Q: A tyrosine on one of the target's helices stands out at this site, ringed by antibody side chains. The target is a NIF system FeS cluster assembly NifU C-terminal domain-containing protein, possibly just one domain of it, and the binder is an antibody Fv.

Target: MLSPQEVNKSLDDIRPYIEADGGYLEFVEIDYNLDENIRMYYGVREKEEAAVVKVRLHGACSTCVMSAQTLKMGIERHLTTHFPEIVGVIQVE

Starting design: VH: QVQLVQSGSEVKKPGASVKVSCKASGYTSTKYIDSWVRQAPGQGLEWMGWIIEALGVTKYGNNLQGRVTVTTDTSTATAYMEVRSLTSDDTAVYYCARLDVSSGSQYRLVWGQGTLVTVSS VL: DVVMTQSPLSLPVTLGQPASISCRSSQSLVDPKVDGTVNWFQQRPGQSPRRLIYKNSNRASGVPDRFSGSGSGTTFTLKISRVEAEDVGIYYCMQTFDLTRTFGQGTKVEIK

Here is the predicted structure of the unmutated complex.
């Protein structure tokens, strides 16, 4: 299972892009306890180990859903590329 | 030491497209954000959009989002900005700018020299 | 879009005296986790813009220390402690709080 430290180290490669212009990326948790609806949404097969990473975005994406989705997509692409068991990123409040 | 050199001025007819290039030289950073800004004659600055190639994301100004495309070619260190369906309101000097977000860069921001695009019938 | 409103739009100044330019945002730009989201630019006649200040108060590399930025919430200020002849030009604020950046209208600084 991935550690928070491993995920945060990978996120540190992209934090400069987010934080240079006044955003802030907060790592919240790695969630391995995906319910059936979430597993179906991401196409996760039965018994396949999968996780979502929960983040909180501040600043640059706080005023518009479209802005939040733009950064979330970039973060998600980064993490799913580097960690095969990460299937997605969820922004939490 | 970092320099952004833009393509030359252009004259276009309404309805055409224009693509402006912005080539970086003297650059050692791998982490940067490219932005485009335009300035109509006698007017203020208007932000057009940015690209973070490393994340595969772009964002455009709300009044321009349907007609503007920003791309990069990392193999040639060149950014591109294209405006489609030109009107006379698109006559402006177009600037590229590159923000260095690498560790130790102090967020250095470098501007191109500008490219005049004139749209006239 | 966040609207940035500059005042004054025209600022005649006396050499050697202080000058101050204000920028007001249409909404609060405060976030406890964010260092600052207002930039200031100078555009000298016939030149490309140059960033003076980033993240509300940080001076960009190579910018003289007579330039300073301050502010929080909805009101942001660029100050020149002693105006020099080379400071003639148009000054713009820009917010980066939203991914859709927006500039103020500009303030033209001229020597009296």
């Amino acid at each position: 299972m991935l550690s928070p430290q491993e995920v945060n180290k990978s996120l540190d490669d992209i934090r400069p892009y987010i934080e240079a212009d006044g955003g802030y990326l907060e790592f919240v948790e790695i969630d391995y306890n995906l319910d059936e609806n979430i597993r179906m949404y991401y196409g996760v097969r039965e018994k396949e180990e999968a996780a979502v990473v929960k983040v909180r975005l501040h600043g640059a994406c706080s005023t518009c859903v479209m802005s939040a989705q733009t950064l979330k997509m970039g973060i998600e692409r980064h993490l799913t590329t580097h960690f095969p068991e990460i299937v997605g990123v969820i922004q939490v409040e | 030491q970092v320099q952004l050199v833009q393509s030359g001025s252009e004259v276009k007819k309404p309805g055409a497209s224009v693509k402006v290039s912005c080539k970086a030289s003297g650059y050692t950073s791998t982490k940067y954000i490219d932005s485009w800004v335009r300035q109509a004659p006698g007017q203020g600055l208007e932000w057009m959009g940015w690209i973070i190639e490393a994340l595969g994301v772009t964002k455009y100004g709300n009044n321009l989002q349907g007609r503007v495309t920003v791309t990069t070619d990392t193999s040639t260190a060149t950014a591109y900005m294209e405006v489609r369906s030109l009107t006379s309101d698109d006559t402006a000097v177009y600037y590229c700018a590159r923000l260095d977000v690498s560790s130790g860069s102090q967020y250095r921001l470098v501007w191109g020299q500008g490219t005049l695009v004139t749209v006239s019938s | 879009d966040v609207v940035m409103t500059q005042s004054p739009l025209s600022l005649p100044v006396t050499l050697g005296q202080p000058a101050s330019i204000s920028c007001r945002s249409s909404q609060s730009l405060v976030d406890p986790k964010v260092d600052g989201t207002v930039n200031w630019f100078q555009q000298r006649p016939g030149q490309s813009p140059r960033r003076l200040i980033y993240k509300n108060s940080n001076r960009a590399s190579g910018v003289p220390d007579r330039f300073s930025g301050s502010g929080s919430g909805t009101t942001f200020t660029l100050k020149i402690s002693r105006v020099e002849a080379e400071d003639v030009g148009i000054y713009y604020c820009m917010q980066t709080f939203d991914l859709t950046r927006t500039f103020g209208q500009g303030t033209k600084v001229e020597i009296k």

How do they meet?

A: The structures and binding outcomes here all come from computation, not experiment. H: and L: mark the binder's heavy and light chains, numbered sequentially rather than by an antibody scheme; target residues have no prefix.

That tyrosine, Tyr17, lies against H:Lys31, H:Ile33, H:Ile52, H:Ala54 and H:Val101. CDR-H2 also reaches the helix bearing Thr70 and Gly74. In the light chain, CDR-L1 covers His58, while CDR-L3 meets Leu71 through L:Leu99 and forms a salt bridge to Asp21 through L:Arg101.

Q: What does H:Tyr32Trp/H:Val57Ile/L:Val38Ile do?

A: It is predicted to bind better and becomes the current lead. In CDR-H2, H:Ile57 rests on Thr70 as valine does, with slightly more nonpolar surface. Either ring at H:32 only grazes Tyr17, and neither residue at L:38 keeps a target contact, so the contacts alone do not explain the gain.

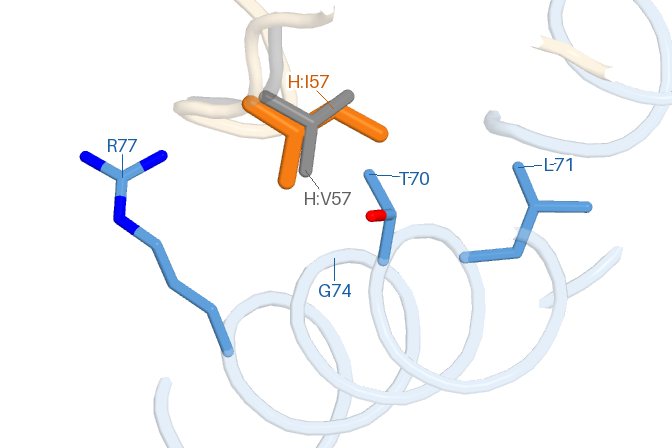
H:Val57Ile is shown near Thr70, Leu71 and Gly74, with the old side chain gray, the new one orange and target residues blue. Dashes in these pictures mark polar contacts in a single prediction; the text follows the consensus of the predictions, so the two can differ.

Q: What about reversing two of those swaps, with H:Trp32Tyr/L:Ile38Val?

A: That is predicted to be neutral. Both positions stay marginal to the interface, which points to H:Ile57 as the source of the earlier gain. The current lead keeps all three swaps.

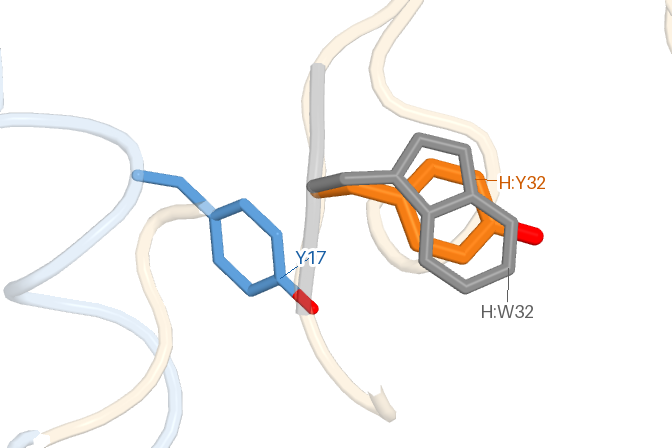
H:Trp32Tyr is shown beside Tyr17.

Q: How does H:Trp32Tyr/H:Ile57Leu fare?

A: Predicted affinity is lower than the current lead's. H:32 still just brushes Tyr17. H:Leu57 extends beyond Thr70 to Leu71 and Gly74, while H:Leu55 loses Gly74 and the loop backbone gains hydrogen bonds to Arg77. Leucine's different branching may displace its neighbor.

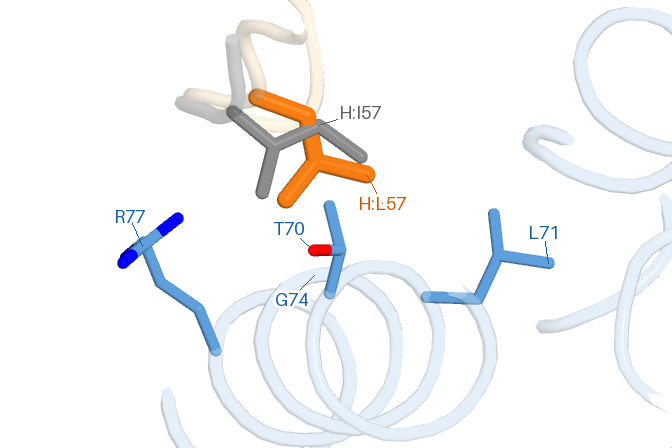
H:Ile57Leu is shown with Thr70, Leu71, Gly74 and Arg77.

Q: And H:Ile52Tyr/H:Lys59Arg/L:Phe97Trp?

A: This design is inferior by the score. H:Tyr52 stays on Tyr17, and H:Arg59 turns faint contacts into hydrogen bonds with Ser67, Thr70 and the Met66 backbone. In CDR-L3, L:Trp97 keeps Gly59 but loses Cys61, and L:Asp31 loses its bond to the Gly59 backbone. No single swap can be blamed.

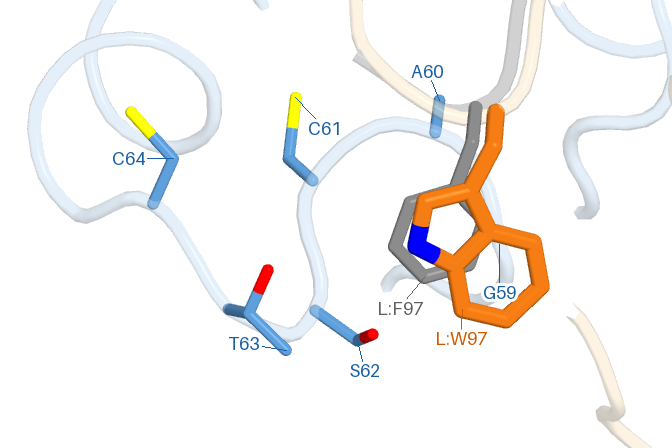
L:Phe97Trp is shown beside the stretch from Gly59 to Cys64.

Q: What happens with H:Ile57Leu/L:Asp98His?

A: It is expected to reduce affinity. H:Leu57 again spreads onto Leu71 and Gly74 as H:Leu55 leaves Gly74. In CDR-L3, histidine trades the aspartate's hydrogen bond to Ser67 for contact with Cys61. Either change could contribute.

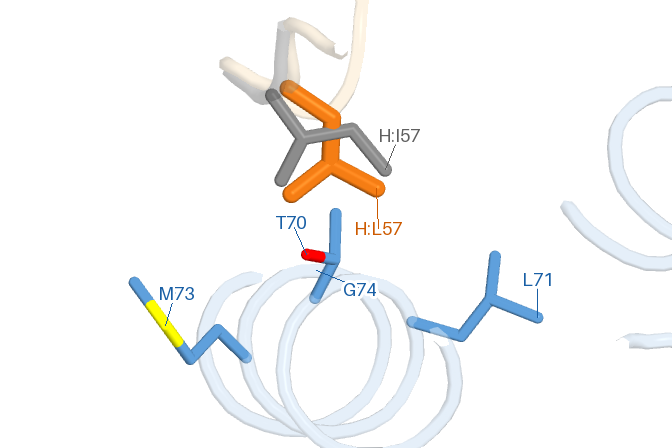
H:Ile57Leu is shown with Thr70, Leu71, Met73 and Gly74.

Q: What comes of H:Tyr107Arg/L:Asp31Lys/L:Gly36Ser?

A: It is predicted to bind far worse, and its placement on the target is uncertain. In the current lead, H:Tyr107 covers Ala20, L:Asp31 engages His58 and the Gly59 backbone, and L:Gly36 skims Asp21 and Gly22. Long cationic side chains may suit the first two spots poorly, but the new contacts cannot be read.

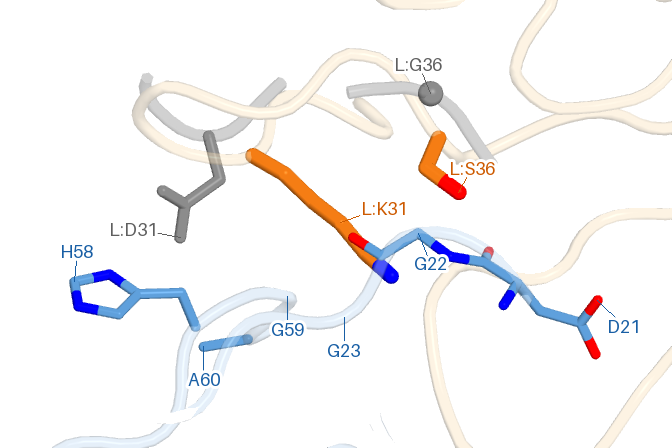
L:Asp31Lys and L:Gly36Ser are overlaid on the current lead's pose near Asp21, Gly22, His58 and Gly59.

Q: How about L:Asp31Ser/L:Phe97Leu?

A: Predicted affinity is much lower. The shorter serine gives up His58 and the hydrogen bond to Gly59, while leucine meets Ala60 in place of the ring's Gly59 and Cys61. L:Lys33 also leaves Tyr24. Together, the swaps seem to loosen the light chain's hold on this target loop.

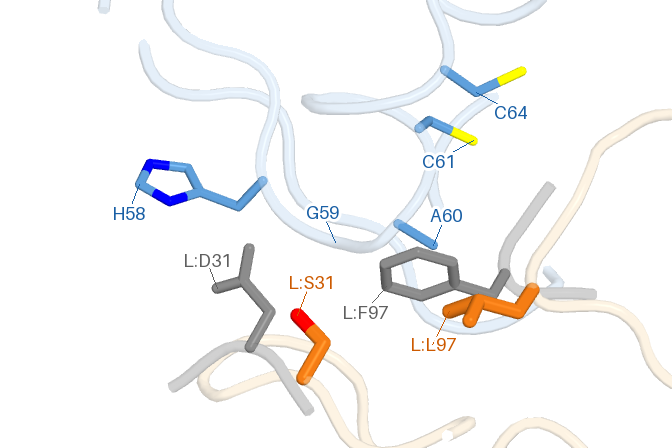
L:Phe97Leu and L:Asp31Ser are shown with His58, Gly59, Ala60 and Cys61.

Q: What is the effect of H:Leu55Phe/L:Asp98Pro?

A: The pair is predicted to be deleterious. H:Phe55 keeps Ile14 and reaches Asp13, Tyr17 and His78 but leaves Gly74. Its bulk may shift other residues, since H:Ala54 loses Tyr17, H:Ile57 loses Thr70 and H:Lys31 loses its bond to Asp13. L:Pro98 touches Cys64 and bonds to Ser67 through its backbone.

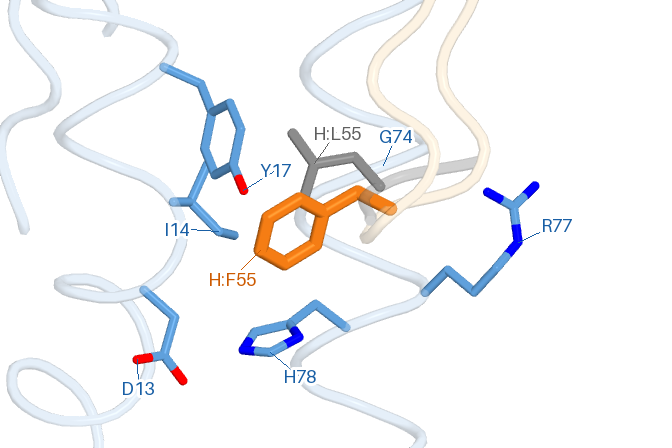
H:Leu55Phe is shown among Asp13, Ile14, Tyr17, Gly74 and His78.

Q: And H:Leu55Trp/L:Lys33Arg?

A: This design is far inferior by the score, with no reliable bound arrangement. H:Leu55 normally fits against Ile14 and Gly74, and L:Lys33 against Tyr24 and His58. Tryptophan may be too large for the space between the helices, though the arginine's effect cannot be separated.

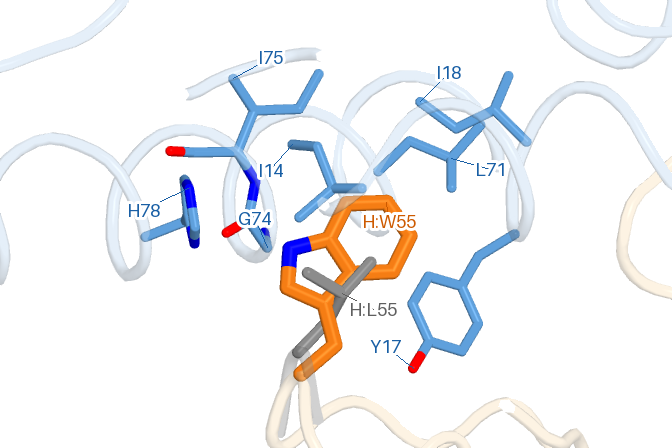
H:Leu55Trp is shown with Ile14, Tyr17, Gly74 and His78.

Q: Where does H:Lys31Ser/H:Gly56Arg/L:Leu99Gly land?

A: It is expected to reduce affinity greatly. H:Ser31 hydrogen-bonds to Tyr17 instead of the Asp13 backbone, and H:Arg56 leans on Arg77, which glycine hardly reaches. Removing the L:Leu99 side chain erases its packing against Ser67, Thr70 and Leu71, and L:Asp98 loses its Ser67 bond. That missing nonpolar cover is a plausible cause, though not an isolated one.

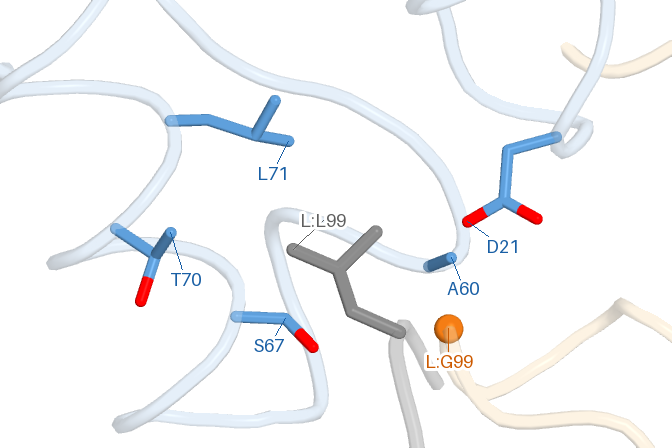
L:Leu99Gly is shown with Asp21, Ala60, Ser67, Thr70 and Leu71.

Q: What about H:Ala54Lys/H:Ile57Leu/L:Leu99Phe?

A: Predicted affinity is about the same, so the current lead stays. H:Lys54 largely loses alanine's contact with Tyr17, and H:Leu57 again takes over Gly74. L:Phe99 keeps Leu71 but turns from Ser67 and Thr70 toward Ile18, Asp21, Gly23 and Ala60. Gains and losses may cancel.

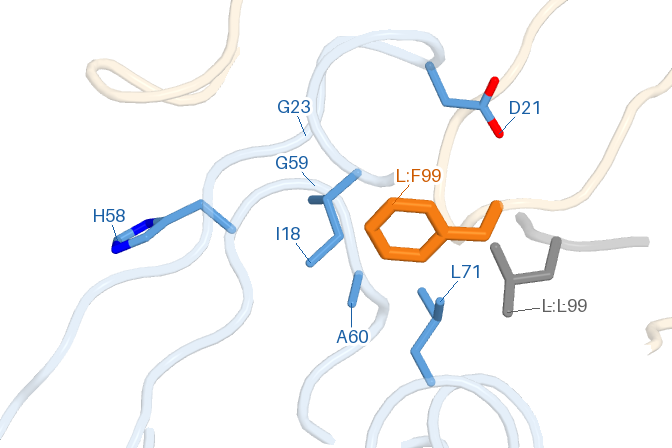
L:Leu99Phe is shown among Ile18, Asp21, Gly23, Ala60 and Leu71.

Q: How does H:Ile33Phe/H:Ile57Gln do?

A: It is predicted to be strongly deleterious, and no trustworthy pose emerges. The original isoleucines sit on Tyr17 and Thr70, respectively. A ring might crowd Tyr17, or the long polar glutamine might fit the helix poorly, but both are guesses.

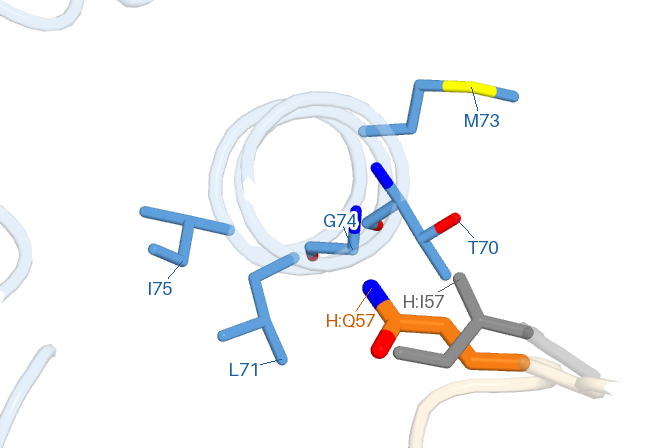
H:Ile57Gln is overlaid on the current lead's pose near Thr70, Leu71 and Gly74.

Q: And H:Val101Leu/L:Lys33Asn/L:Leu99Phe?

A: This design is predicted to bind worse. In CDR-H3, H:Leu101 keeps Pro16 and Tyr17 but loses Ala20. L:Asn33 hydrogen-bonds to His58 but lacks lysine's reach to Tyr24. L:Phe99 again spreads toward Ile18 and leaves Thr70, while the bonds from H:Lys31 to Asp13 and L:Asp98 to Ser67 disappear. The cost may be shared.

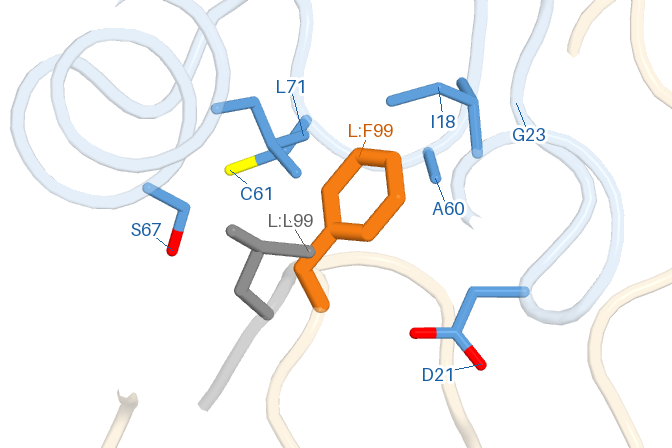
L:Leu99Phe is shown with Ile18, Asp21, Cys61, Ser67 and Leu71.

Q: What does H:Ile52Leu/L:Gln27Lys give?

A: Much lower predicted affinity. Leucine lies against Tyr17 just as isoleucine does, and either residue at L:27 in CDR-L1 scarcely meets Thr63. The contacts do not explain this drop.

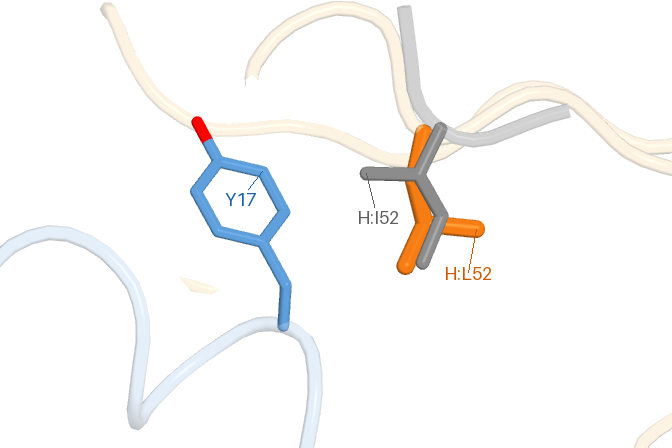
H:Ile52Leu is shown beside Tyr17.

Q: How does H:Leu55Val/L:Asp35Ala compare?

A: It is far inferior to the current lead by the score. H:Val55 bonds to Arg77 through its backbone but lacks leucine's packing against Ile14 and Gly74, suggesting that it is too short. L:35 only brushes Gly22 either way, although losing its charge could also matter.

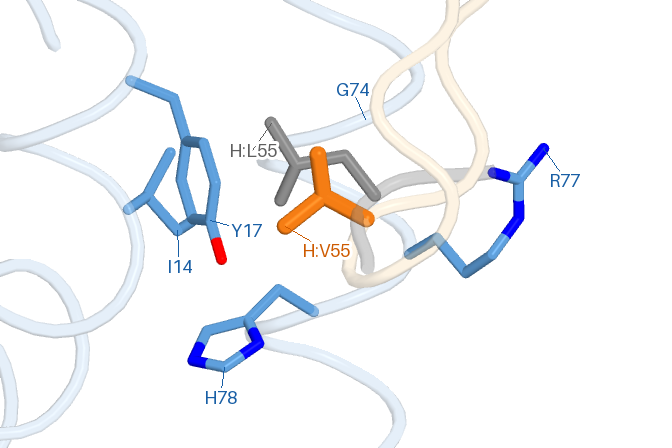
H:Leu55Val is shown with Ile14, Tyr17, Gly74 and Arg77.

Q: What about H:Thr58Tyr/H:Val101Ile/L:Gly36Tyr?

A: These swaps are expected to reduce affinity. Neither tyrosine adds a firm contact: H:Tyr58 loses a faint touch on Thr70, and L:Tyr36 still only skims Asp21 and Gly22. H:Ile101 loses Ala20, as leucine does there, hinting that valine fits this helix more closely. L:Lys33 also slips off Tyr24.

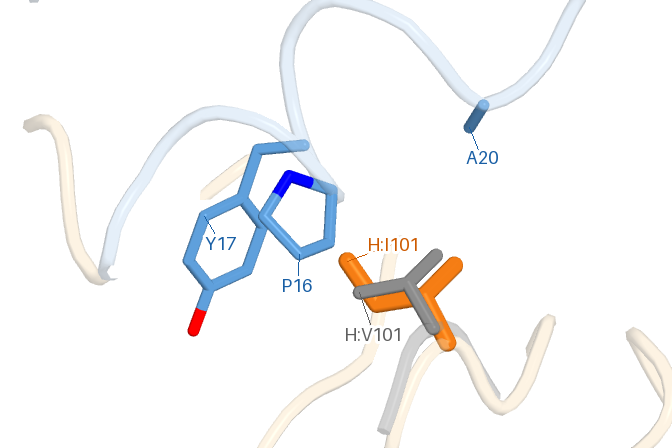
H:Val101Ile is shown with Pro16, Tyr17 and Ala20.

Q: And H:Ile57Ser/L:Phe97Trp?

A: This design is predicted to bind better and becomes the current lead. H:Ser57 stays against Thr70 and adds a hydrogen bond to its backbone, while the backbones of H:Thr58 and H:Leu55 gain bonds to Thr70 and Arg77, respectively. L:Trp97 keeps Gly59 without Cys61, L:Asp31 loses its Gly59 bond, and L:Leu99 stops packing against Ser67 and Thr70. A small hydroxyl side chain may let CDR-H2 settle onto the helix, but neither swap appears alone.

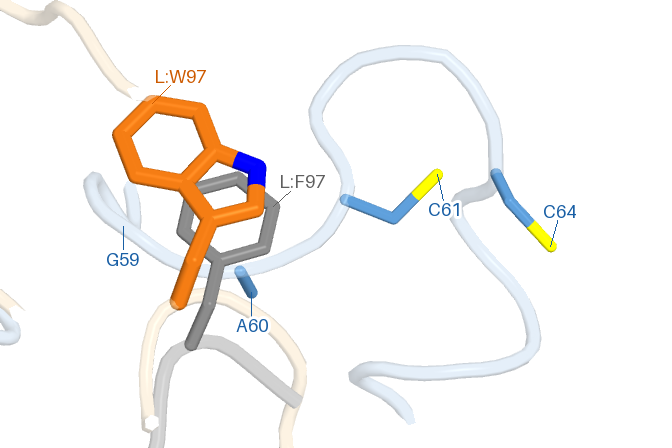
L:Phe97Trp is shown with Gly59, Ala60, Cys61 and Cys64.

Q: What happens with H:Val101Tyr/H:Tyr107Glu?

A: It is predicted to bind far worse than the new current lead and cannot be placed with confidence. H:Val101 normally covers Pro16, Tyr17 and Ala20, with H:Tyr107 also on Ala20. A large ring may crowd that patch, and glutamate may be unwelcome near Glu19 and Asp21.

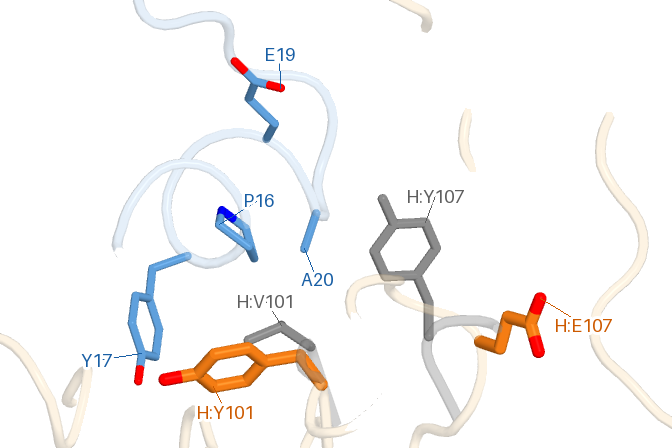
H:Val101Tyr and H:Tyr107Glu are overlaid on the current lead's pose near Pro16, Tyr17, Glu19 and Ala20.

Q: Which design is best overall?

A: It is the one carrying H:Tyr32Trp/H:Val57Ser/L:Val38Ile/L:Phe97Trp relative to the start. It is predicted to bind far better than the starting design, with a confidently modelled interface.

Final design: VH: QVQLVQSGSEVKKPGASVKVSCKASGYTSTKWIDSWVRQAPGQGLEWMGWIIEALGSTKYGNNLQGRVTVTTDTSTATAYMEVRSLTSDDTAVYYCARLDVSSGSQYRLVWGQGTLVTVSS VL: DVVMTQSPLSLPVTLGQPASISCRSSQSLVDPKVDGTINWFQQRPGQSPRRLIYKNSNRASGVPDRFSGSGSGTTFTLKISRVEAEDVGIYYCMQTWDLTRTFGQGTKVEIK

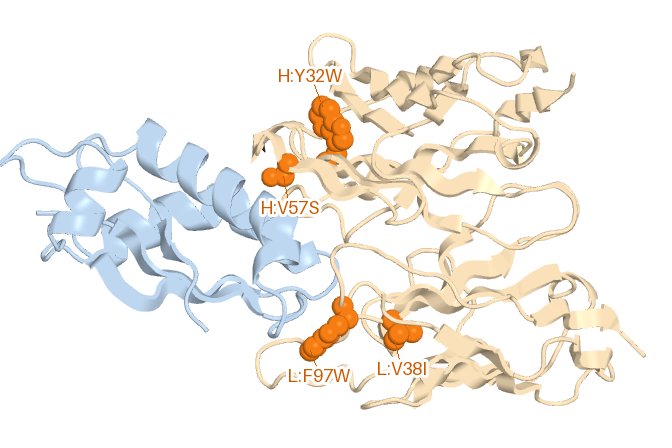
The whole final complex is shown with the target pale blue, the binder pale orange and the side chains that differ from the start as orange spheres.

Q: So what does this target want from a binder?

A: Around Tyr17, the predictions favor compact nonpolar side chains at H:Ile33, H:Ile52, H:Ala54 and H:Val101, flanked by H:Lys31 and by H:Tyr107 on Ala20. They favor leucine at H:55 to span Ile14 and Gly74, since designs with smaller or larger residues there fare worse. Beside Thr70, isoleucine at H:57 appears preferable to valine, and the best design pairs a small hydrogen-bonding serine there with an aromatic L:Trp97 on Gly59.

In the light chain, they favor keeping L:Asp31 at His58, the long L:Lys33 across Tyr24 and His58, and a substantial hydrophobic residue at L:99 on Leu71. Asp21 has salt bridges to L:Arg51 and L:Arg101 in the final model, though no swap tests them.

The predictions disfavor designs that add bulk around Tyr17, put a charge at H:107 or strip away the L:99 side chain. Because the swaps come in groups, most of these preferences are inferences, and a new contact is best judged alongside whatever its neighbors lose.